# Designing a nanobody against an ArsR-family regulator

The target is a bacterial regulatory protein of the ArsR family, from Pseudomonadota.

Target sequence: MSEKTTHPSVEEIELSAVLAALVDAKRRYIVQEFLKLEKGTERHCSAFNLNLSKATTSHHFRKLREAGLISQTDLGNRSVATLRYDDIEQRFPGLLALIANEDNDGVTS

Starting nanobody: EVQLVESGGGLVQTGDSLRLSCAASGSIFSFSNVAWFRQAPGKQRELVARVFSQGGTLYADFAKVRFTISRDTAKQTVYLQMSSLRPEDTAVYYCAVESSSDYYWGQGTQVTVSS

Backbone model:
């Protein structure tokens, strides 16, 4: 059984859902790491060196996806994610800049 | 038409400072995120720093301590102040305006740091 990955449209992205997803410091770290890349760059979840179980990592990415912060694409043998940079900038100007300025050096230890 | 012109590159010694400038026609820098990227020969282009239209900055890990990005909207110019330069900073430096669907790129300015 396969399940199609779904994402909120730009207009469906809600502030409360985004804030709830961003309460967790590891999820803010993931967003910061995407912001250090060229816009639109895709990454597998393992590229973030979270030092977490696969299940815990998948949970964090699902929370980000459901809130509308990332887009995930199923490539059959793997899944890749990218930051929904333009959508978040459109809906919540300044939010990504706030996340970018946070010091998260201790999150991956 | 938007035109971006980088300047301020050159040959310097290890430990020196340089300030790169990126000038634009019109008021594009008032509304857009602006980034500096660099590319050394044979390597992939990499982000150096980003300044957001709403304020705030982001730096790649290698740049976080030694480089400062800033924007002067009155002059429609973005700067990259580089200090404590090292030979590994040798690259062509590009500024880019990050539009909603694509990038506008300058021609680049060469920075060469000798030991």
């Amino acid at each position: 059984m396969s399940e199609k990955t779904t994402h909120p449209s730009v207009e469906e992205i809600e502030l409360s859902a985004v804030l709830a997803a961003l309460v967790d410091a590891k999820r803010r770290y993931i967003v910061q790491e995407f912001l250090k890349l060229e816009k639109g760059t895709e990454r597998h979840c393992s590229a973030f060196n979270l030092n977490l179980s696969k299940a815990t990592t998948s949970h964090h990415f699902r929370k980000l996806r459901e809130a509308g912060l990332i887009s995930q694409t199923d490539l059959g043998n793997r899944s890749v994610a990218t930051l929904r940079y333009d959508d978040i900038e459109q809906r919540f100007p300044g939010l990504l800049a706030l996340i970018a300025n946070e010091d998260n050096d201790g999150v991956t230890s | 038409e938007v035109q971006l012109v980088e300047s301020g590159g050159g040959l310097v010694q290890t430990g020196d400072s340089l300030r790169l400038s990126c000038a634009a026609s019109g008021s594009i820098f008032s509304f857009s995120n602006v980034a500096w990227f660099r590319q050394a020969p044979g390597k992939q282009r990499e982000l150096v720093a980003r300044v957001f239209s709403q304020g705030g900055t982001l730096y790649a890990d290698f740049a976080k301590v030694r480089f400062t990005i800033s924007r002067d909207t009155a002059k429609q110019t973005v700067y990259l102040q580089m200090s404590s330069l090292r030979p590994e900073d040798t690259a062509v430096y590009y500024c880019a305006v990050e539009s909603s669907s694509d990038y506008y790129w300058g021609q680049g300015t060469q920075v060469t740091v000798s030991s």

All structures and outcomes here are computed, so every statement about binding rests on prediction rather than measurement. Residues are numbered sequentially along each chain, not by an antibody scheme, and mutations are always in the binder.

The starting nanobody uses both framework and CDR loops. Its framework residues Arg45, Asp61 and Lys64 form salt bridges with the target's Glu38, Lys36 and Asp105, respectively. CDR1 hydrogen-bonds to the target's Tyr85 and Glu89, CDR2 lies across the helical surface around Leu35 and Ala97, and CDR3 meets the loop carrying Lys39. Each design is compared with the working design, the best so far.

## Design 1

Problem: Would N33D in CDR1 and R50Y in CDR2 hurt how this binder sticks to the target?

Solution: Yes, they are predicted to hurt badly, and the variant cannot be placed reliably. The binder's Asn33 normally hydrogen-bonds to the target's Tyr85 and Glu89, while its Arg50 bonds to the backbone of target Leu35 and Leu37. Aspartate could repel that glutamate, and tyrosine lacks arginine's multiple hydrogen-bond donors. Either could explain the loss.

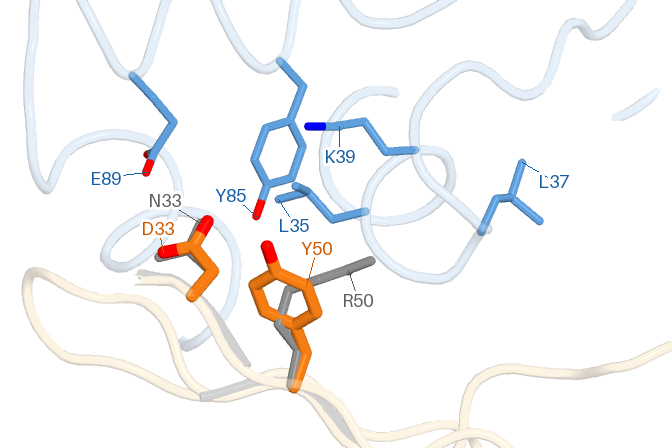
R50Y and N33D, laid onto the earlier pose near target Leu35, Leu37, Tyr85 and Glu89, with old side chains gray, new ones orange and target residues blue. Here and below, any dashes link polar atoms that lie close in one sampled model; only those that persist from model to model count as bonds in the text.

## Design 2

Problem: In which direction do N33F in CDR1 and F52I in CDR2 push binding?

Solution: Steeply downward, by prediction, with no trustworthy complex. Phenylalanine cannot make the side-chain hydrogen bonds of binder Asn33. The binder's Phe52 rests against target Ala97 and Ala100, whose small side chains may suit a flat ring better than branched isoleucine.

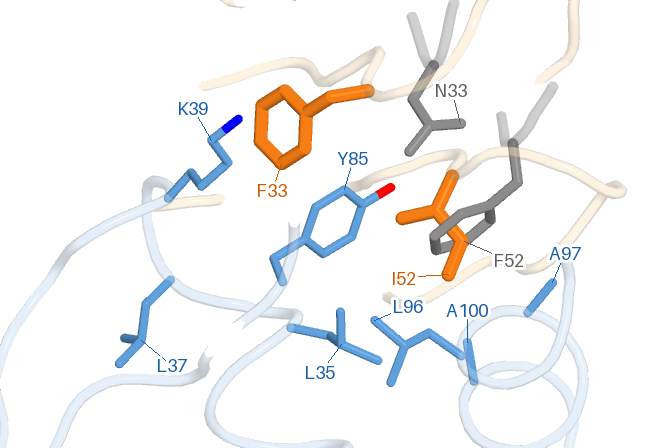
F52I and N33F near target Tyr85, Leu96, Ala97 and Ala100.

## Design 3

Problem: Explain whether the variant with N33G in CDR1 and Y59E in CDR2 gains or loses affinity.

Solution: It loses predicted affinity, and its placement is uncertain. Glycine removes the binder side chain that bonds to target Tyr85 and Glu89. The binder's Tyr59 only grazes target Lys36, but replacing it may also contribute.

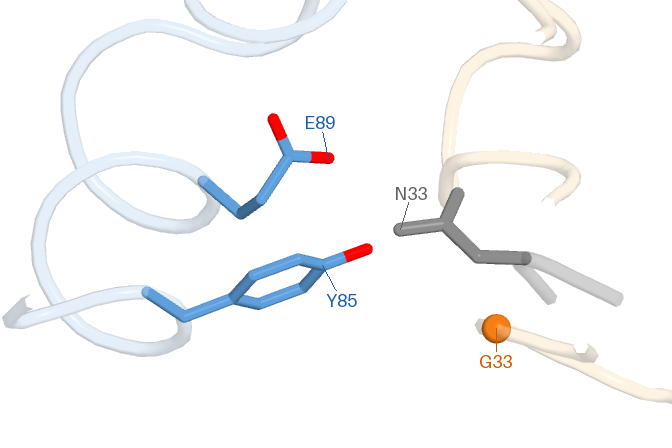
N33G near target Tyr85 and Glu89.

## Design 4

Problem: Would S100D and Y103W, both in CDR3, hurt binding?

Solution: Yes, the predicted damage is large, and no dependable pose emerges. The binder's Ser100 brushes target Lys39 and Asp86, so an aspartate there could face a like charge. Its Tyr103 leans on target Glu38 and Lys39 and bonds to the latter's backbone, an arrangement that bulkier tryptophan may not reproduce.

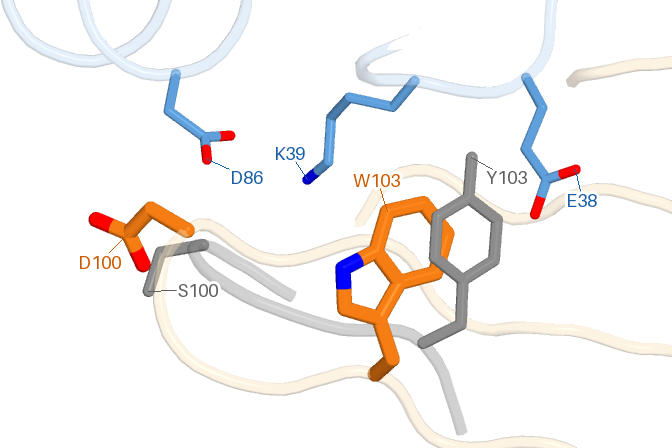
Y103W and S100D near target Glu38, Lys39 and Asp86.

## Design 5

Problem: Which way do G56F in CDR2 and S100I in CDR3 push binding?

Solution: Upward, in the prediction. Where the binder's Gly56 only skims target Asn101, Phe56 covers Ala97, Leu98 and Asn101. The binder's Ile100 lightly touches target Asp86, Glu89 and Gln90, while its Asn33 loses the bond to Glu89. Burying more nonpolar helix surface is the likeliest benefit, though the mutations are not tested separately. Both enter the working design.

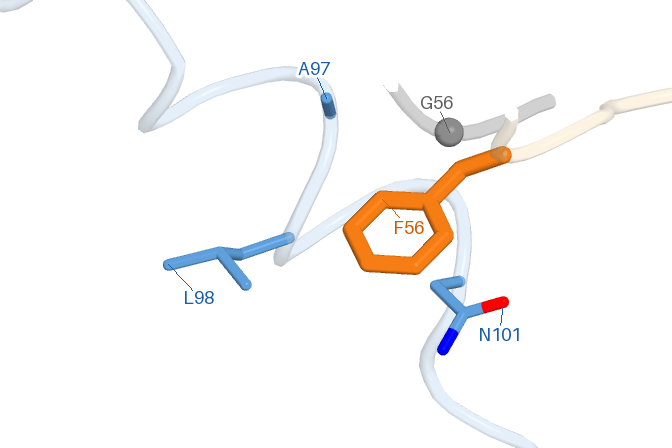
G56F near target Ala97, Leu98 and Asn101.

## Design 6

Problem: Does the variant with L58V in CDR2 and D102I in CDR3 gain or lose affinity?

Solution: It gains predicted affinity. The binder's shorter Val58 keeps contact with target Leu35 and Lys36 but gives up Ala100. Binder position 102 has no lasting contact before or after. Elsewhere, binder Asn33 regains its bond to target Glu89, binder Arg50 settles against target Tyr85, and the salt bridge from binder Lys64 to target Asp105 disappears. The gain may come from this resettling, since the mutated side chains add no contacts. Both mutations are carried forward.

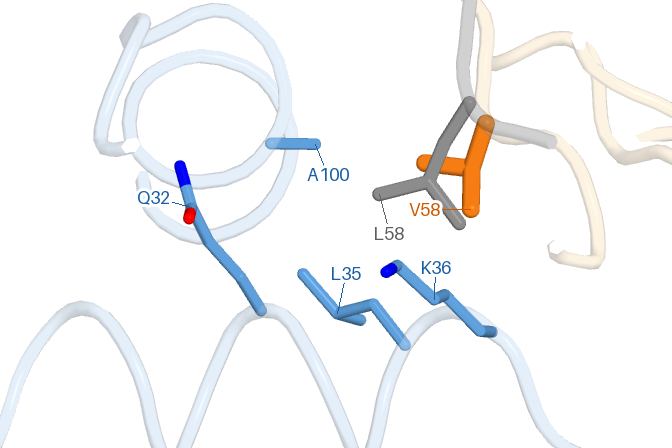
L58V near target Leu35, Lys36 and Ala100.

## Design 7

Problem: Would F52W in CDR2 and E98Y in CDR3 weaken binding?

Solution: Yes, they are expected to weaken it greatly, leaving the pose unresolved. The binder's Phe52 now fits against target Leu96, Ala97 and Ala100, where tryptophan may be too large. Its Glu98 is in slight contact with target Lys39 and Tyr85, so tyrosine also removes a negative charge near a lysine.

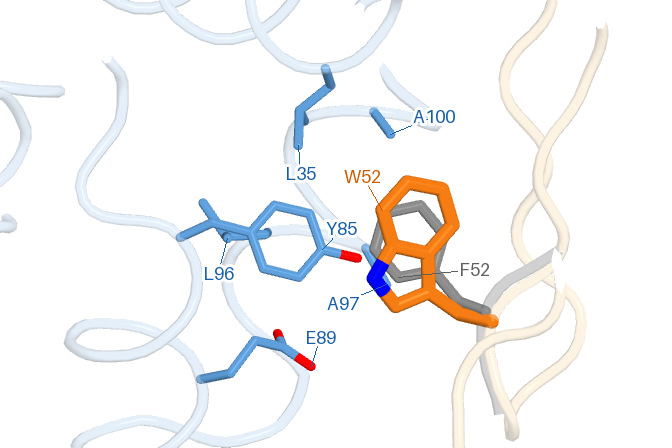
F52W, laid onto the earlier pose near target Leu96, Ala97 and Ala100.

## Design 8

Problem: In which direction do Y59W in CDR2 and S101T in CDR3 move binding?

Solution: Downward, as modelled. The binder's Trp59 grazes target Lys36 just as tyrosine does. Its Thr101 loses the backbone hydrogen bond that serine makes to target Asp86, perhaps because a branched side chain shifts the loop. Binder Ile100 also leaves Asp86, and binder Phe56 loses target Leu98.

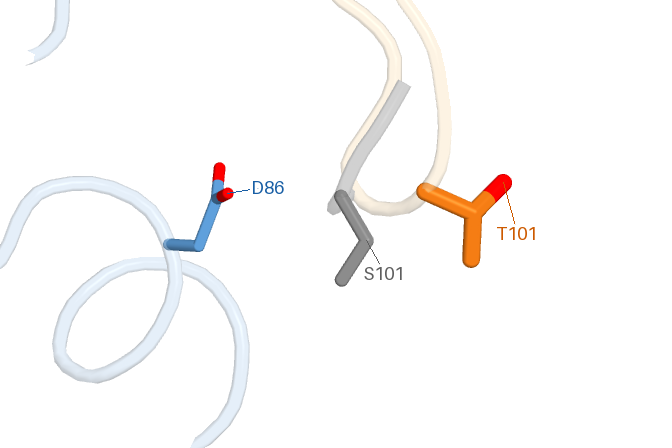
S101T near target Asp86.

## Design 9

Problem: Explain whether combining R50S and F56P in CDR2 with I100L in CDR3 raises or lowers affinity.

Solution: Predicted affinity falls sharply, and no convincing complex forms. Serine is probably too short to replace the bonds from binder Arg50 to the backbone of target Leu35 and Leu37. Proline removes the ring covering target Ala97, Leu98 and Asn101 and constrains the loop. Leucine reshapes the side chain touching target Asp86, with an effect that cannot be separated from the others.

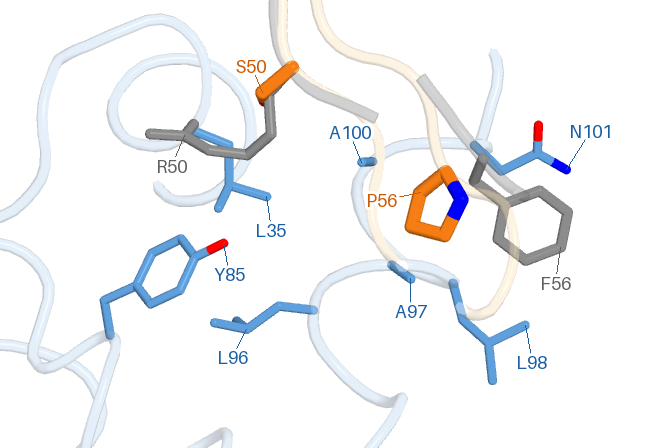
R50S and F56P, laid onto the earlier pose near target Leu35, Tyr85, Ala97, Leu98 and Asn101.

## Design 10

Problem: Would F56M, V58T and Y59W, all in CDR2, hurt binding?

Solution: Yes, they are predicted to hurt a great deal. The binder's Met56 reaches the same target residues as phenylalanine, and its Trp59 still only brushes target Lys36. Its Thr58 trades target Leu35 and Lys36 for Ala100, suggesting that a hydroxyl suits that patch poorly. Binder Asp61 no longer sits near the like-charged target Glu33, which should be a relief. These contacts only partly explain so large a drop.

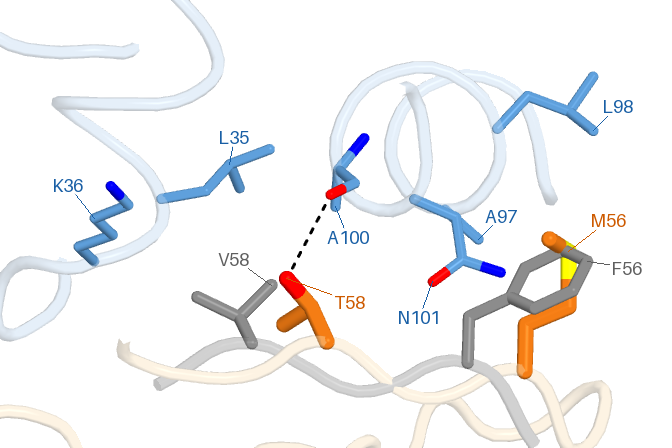
F56M and V58T near target Leu35, Lys36, Ala97, Leu98, Ala100 and Asn101.

## Design 11

Problem: Where do F52L and F56S in CDR2, with Y103F in CDR3, push binding?

Solution: Far downward, by prediction, and the binder has no reliable placement. Both CDR2 rings that cover the target helix from Leu96 to Asn101 are gone, which probably costs much nonpolar contact. Binder position 103 also loses the hydroxyl that likely bonds to the backbone of target Lys39.

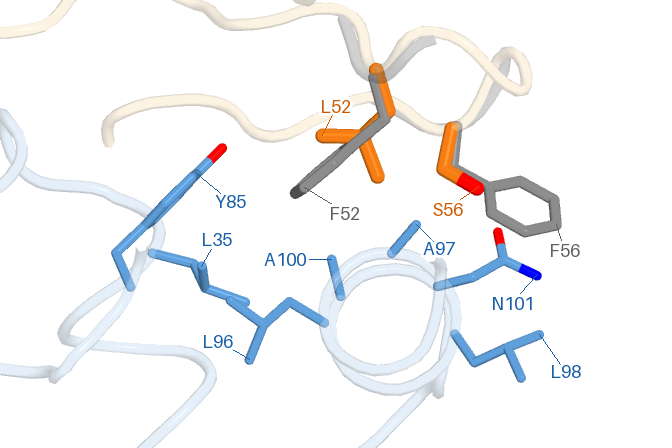
F52L and F56S, laid onto the earlier pose near target Leu96, Ala97, Leu98, Ala100 and Asn101.

## Design 12

Problem: Does the variant with S101D and Y103F in CDR3 gain or lose affinity?

Solution: It loses a lot of predicted affinity. The binder's Asp101 keeps the backbone bond to target Asp86 but brings two negative charges together. Its Phe103 loses the hydrogen bond to target Lys39 and hardly meets that residue. Binder Ile100 shifts from target Asp86 to Glu89 and Gln90. Repulsion and the weakened hold on the lysine plausibly both matter.

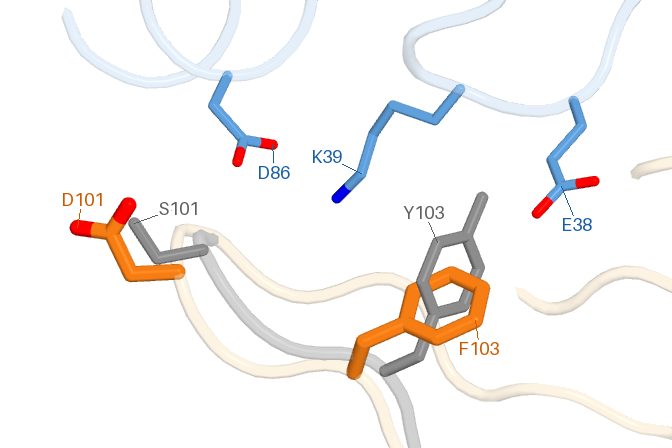
S101D and Y103F near target Glu38, Lys39 and Asp86.

## Design 13

Problem: Would V58M and Y59E in CDR2 hurt how the binder sticks?

Solution: Yes, they are predicted to hurt. The binder's Met58 keeps target Leu35 and Lys36 and adds Ala100, while its Gln54 gains contact with target Gly94. Binder Glu59 only skims target Lys36 and forms no salt bridge. The contacts do not explain the decline, a reminder that touching more residues need not improve a design.

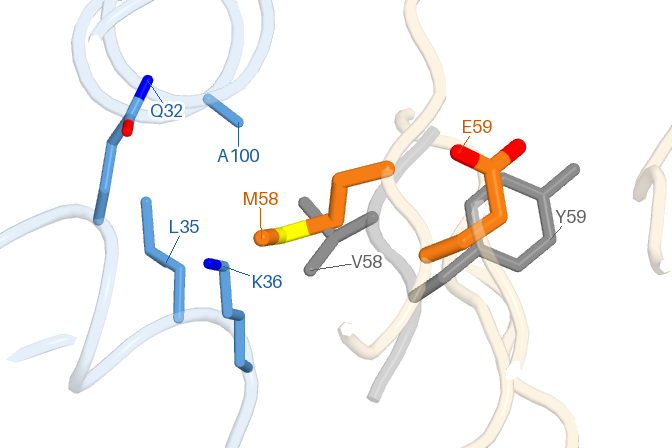
V58M near target Leu35, Lys36 and Ala100.

## Design 14

Problem: In which direction do F52P in CDR2 and S101I in CDR3 push binding?

Solution: Strongly downward, in the prediction, with the pose left in doubt. Proline removes the binder's ring from target Leu96, Ala97 and Ala100. Isoleucine, branched like the threonine in Design 8, may disturb the backbone bond from binder position 101 to target Asp86.

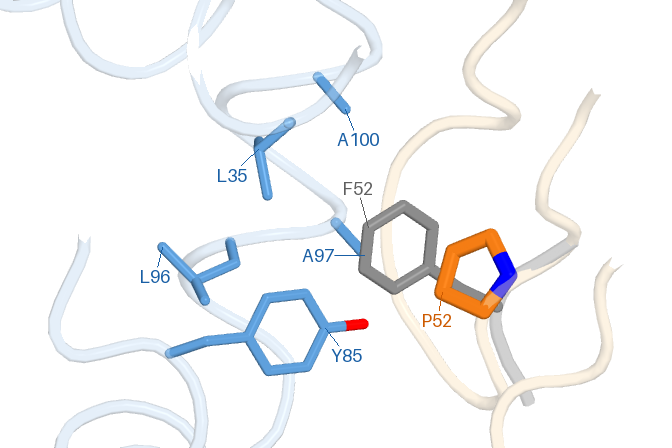
F52P, laid onto the earlier pose near target Leu96, Ala97 and Ala100.

## Design 15

Problem: Explain whether the variant with E98K and Y103E in CDR3 gains or loses affinity.

Solution: It loses predicted affinity heavily, and no credible pose is found. The binder's Lys98 would put a positive charge near target Lys39. Its Glu103 gives up tyrosine's contacts with that lysine. Glutamate could in principle pair with it instead, but nothing here shows that happening.

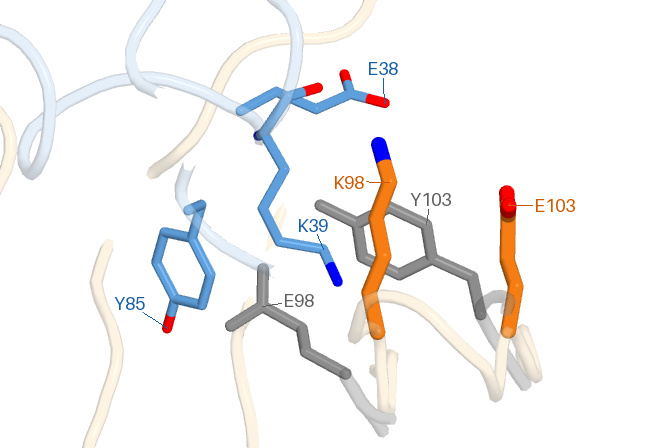
Y103E and E98K, laid onto the earlier pose near target Glu38, Lys39 and Tyr85.

## Design 16

Problem: Would S99A, S101G and Y103D, all in CDR3, hurt binding?

Solution: No, they are actually predicted to help. The binder's Ala99 and Gly101 keep their backbone bonds to target Lys39 and Asp86, respectively, so neither bond needs a serine hydroxyl. Its Asp103 replaces tyrosine's contacts with a salt bridge to Lys39. Binder Glu98 now lies against that lysine and hydrogen-bonds to target Tyr85, while binder Ile100 moves from target Asp86 to Gln90. Charge pairing and a less crowded loop may share the credit. All three mutations are kept.

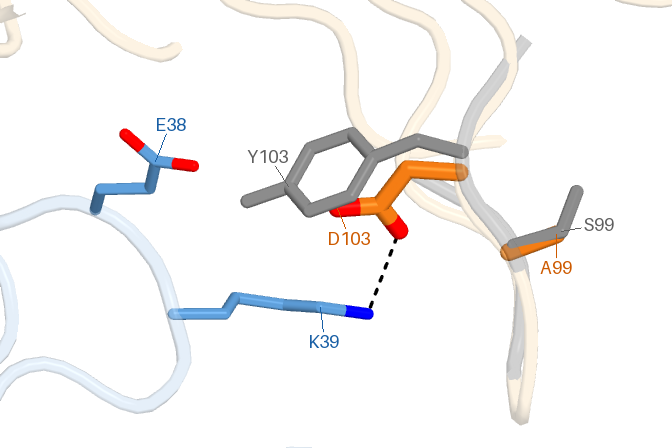
Y103D and S99A near target Glu38 and Lys39.

## The resulting nanobody

Design 16 is the best overall, with a confidently modelled interface and far better predicted binding than the start. It carries G56F, L58V, S99A, S100I, S101G, D102I and Y103D.

Final sequence: EVQLVESGGGLVQTGDSLRLSCAASGSIFSFSNVAWFRQAPGKQRELVARVFSQGFTVYADFAKVRFTISRDTAKQTVYLQMSSLRPEDTAVYYCAVEAIGIDYWGQGTQVTVSS

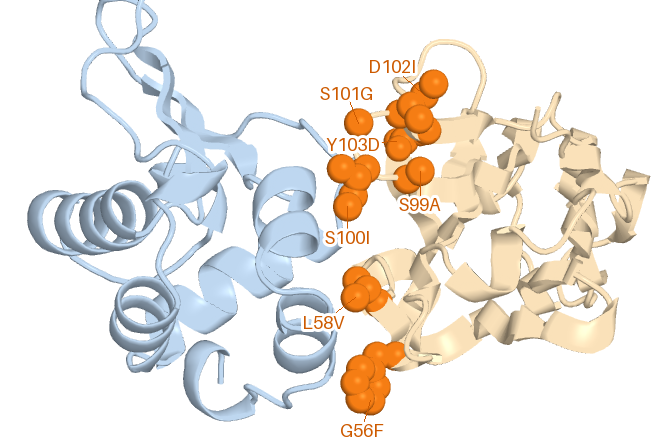
The whole final complex, with the target pale blue, the binder pale orange and side chains that differ from the start as orange spheres.

## What this target wants from a binder

The predictions favor nonpolar cover for the target's helical surface: binder Phe52 against Leu35, Leu96, Ala97 and Ala100, binder Phe56 against Ala97, Leu98 and Asn101, and a compact Val58 beside Leu35 and Lys36.

They also favor keeping the polar anchors. Binder Asn33 bonds to target Tyr85 and Glu89, and binder Arg50 to Tyr85 and the backbone of Leu35 and Leu37. The framework's Arg45 and Asp61 pair with target Glu38 and Lys36, though neither is tested by mutation.

In CDR3, the favored arrangement puts acidic Glu98 and Asp103 beside target Lys39, Ile100 against target Gln90, and small residues at 99 and 101, where the backbone does the bonding.

The predictions discourage negative charge near target Asp86 or Glu89, positive charge near target Lys39, branched side chains at binder position 101, and replacing binder Asn33, Arg50, Phe52 or even the lightly engaged Tyr59. Because every design changes several residues, these preferences are inferences from combinations.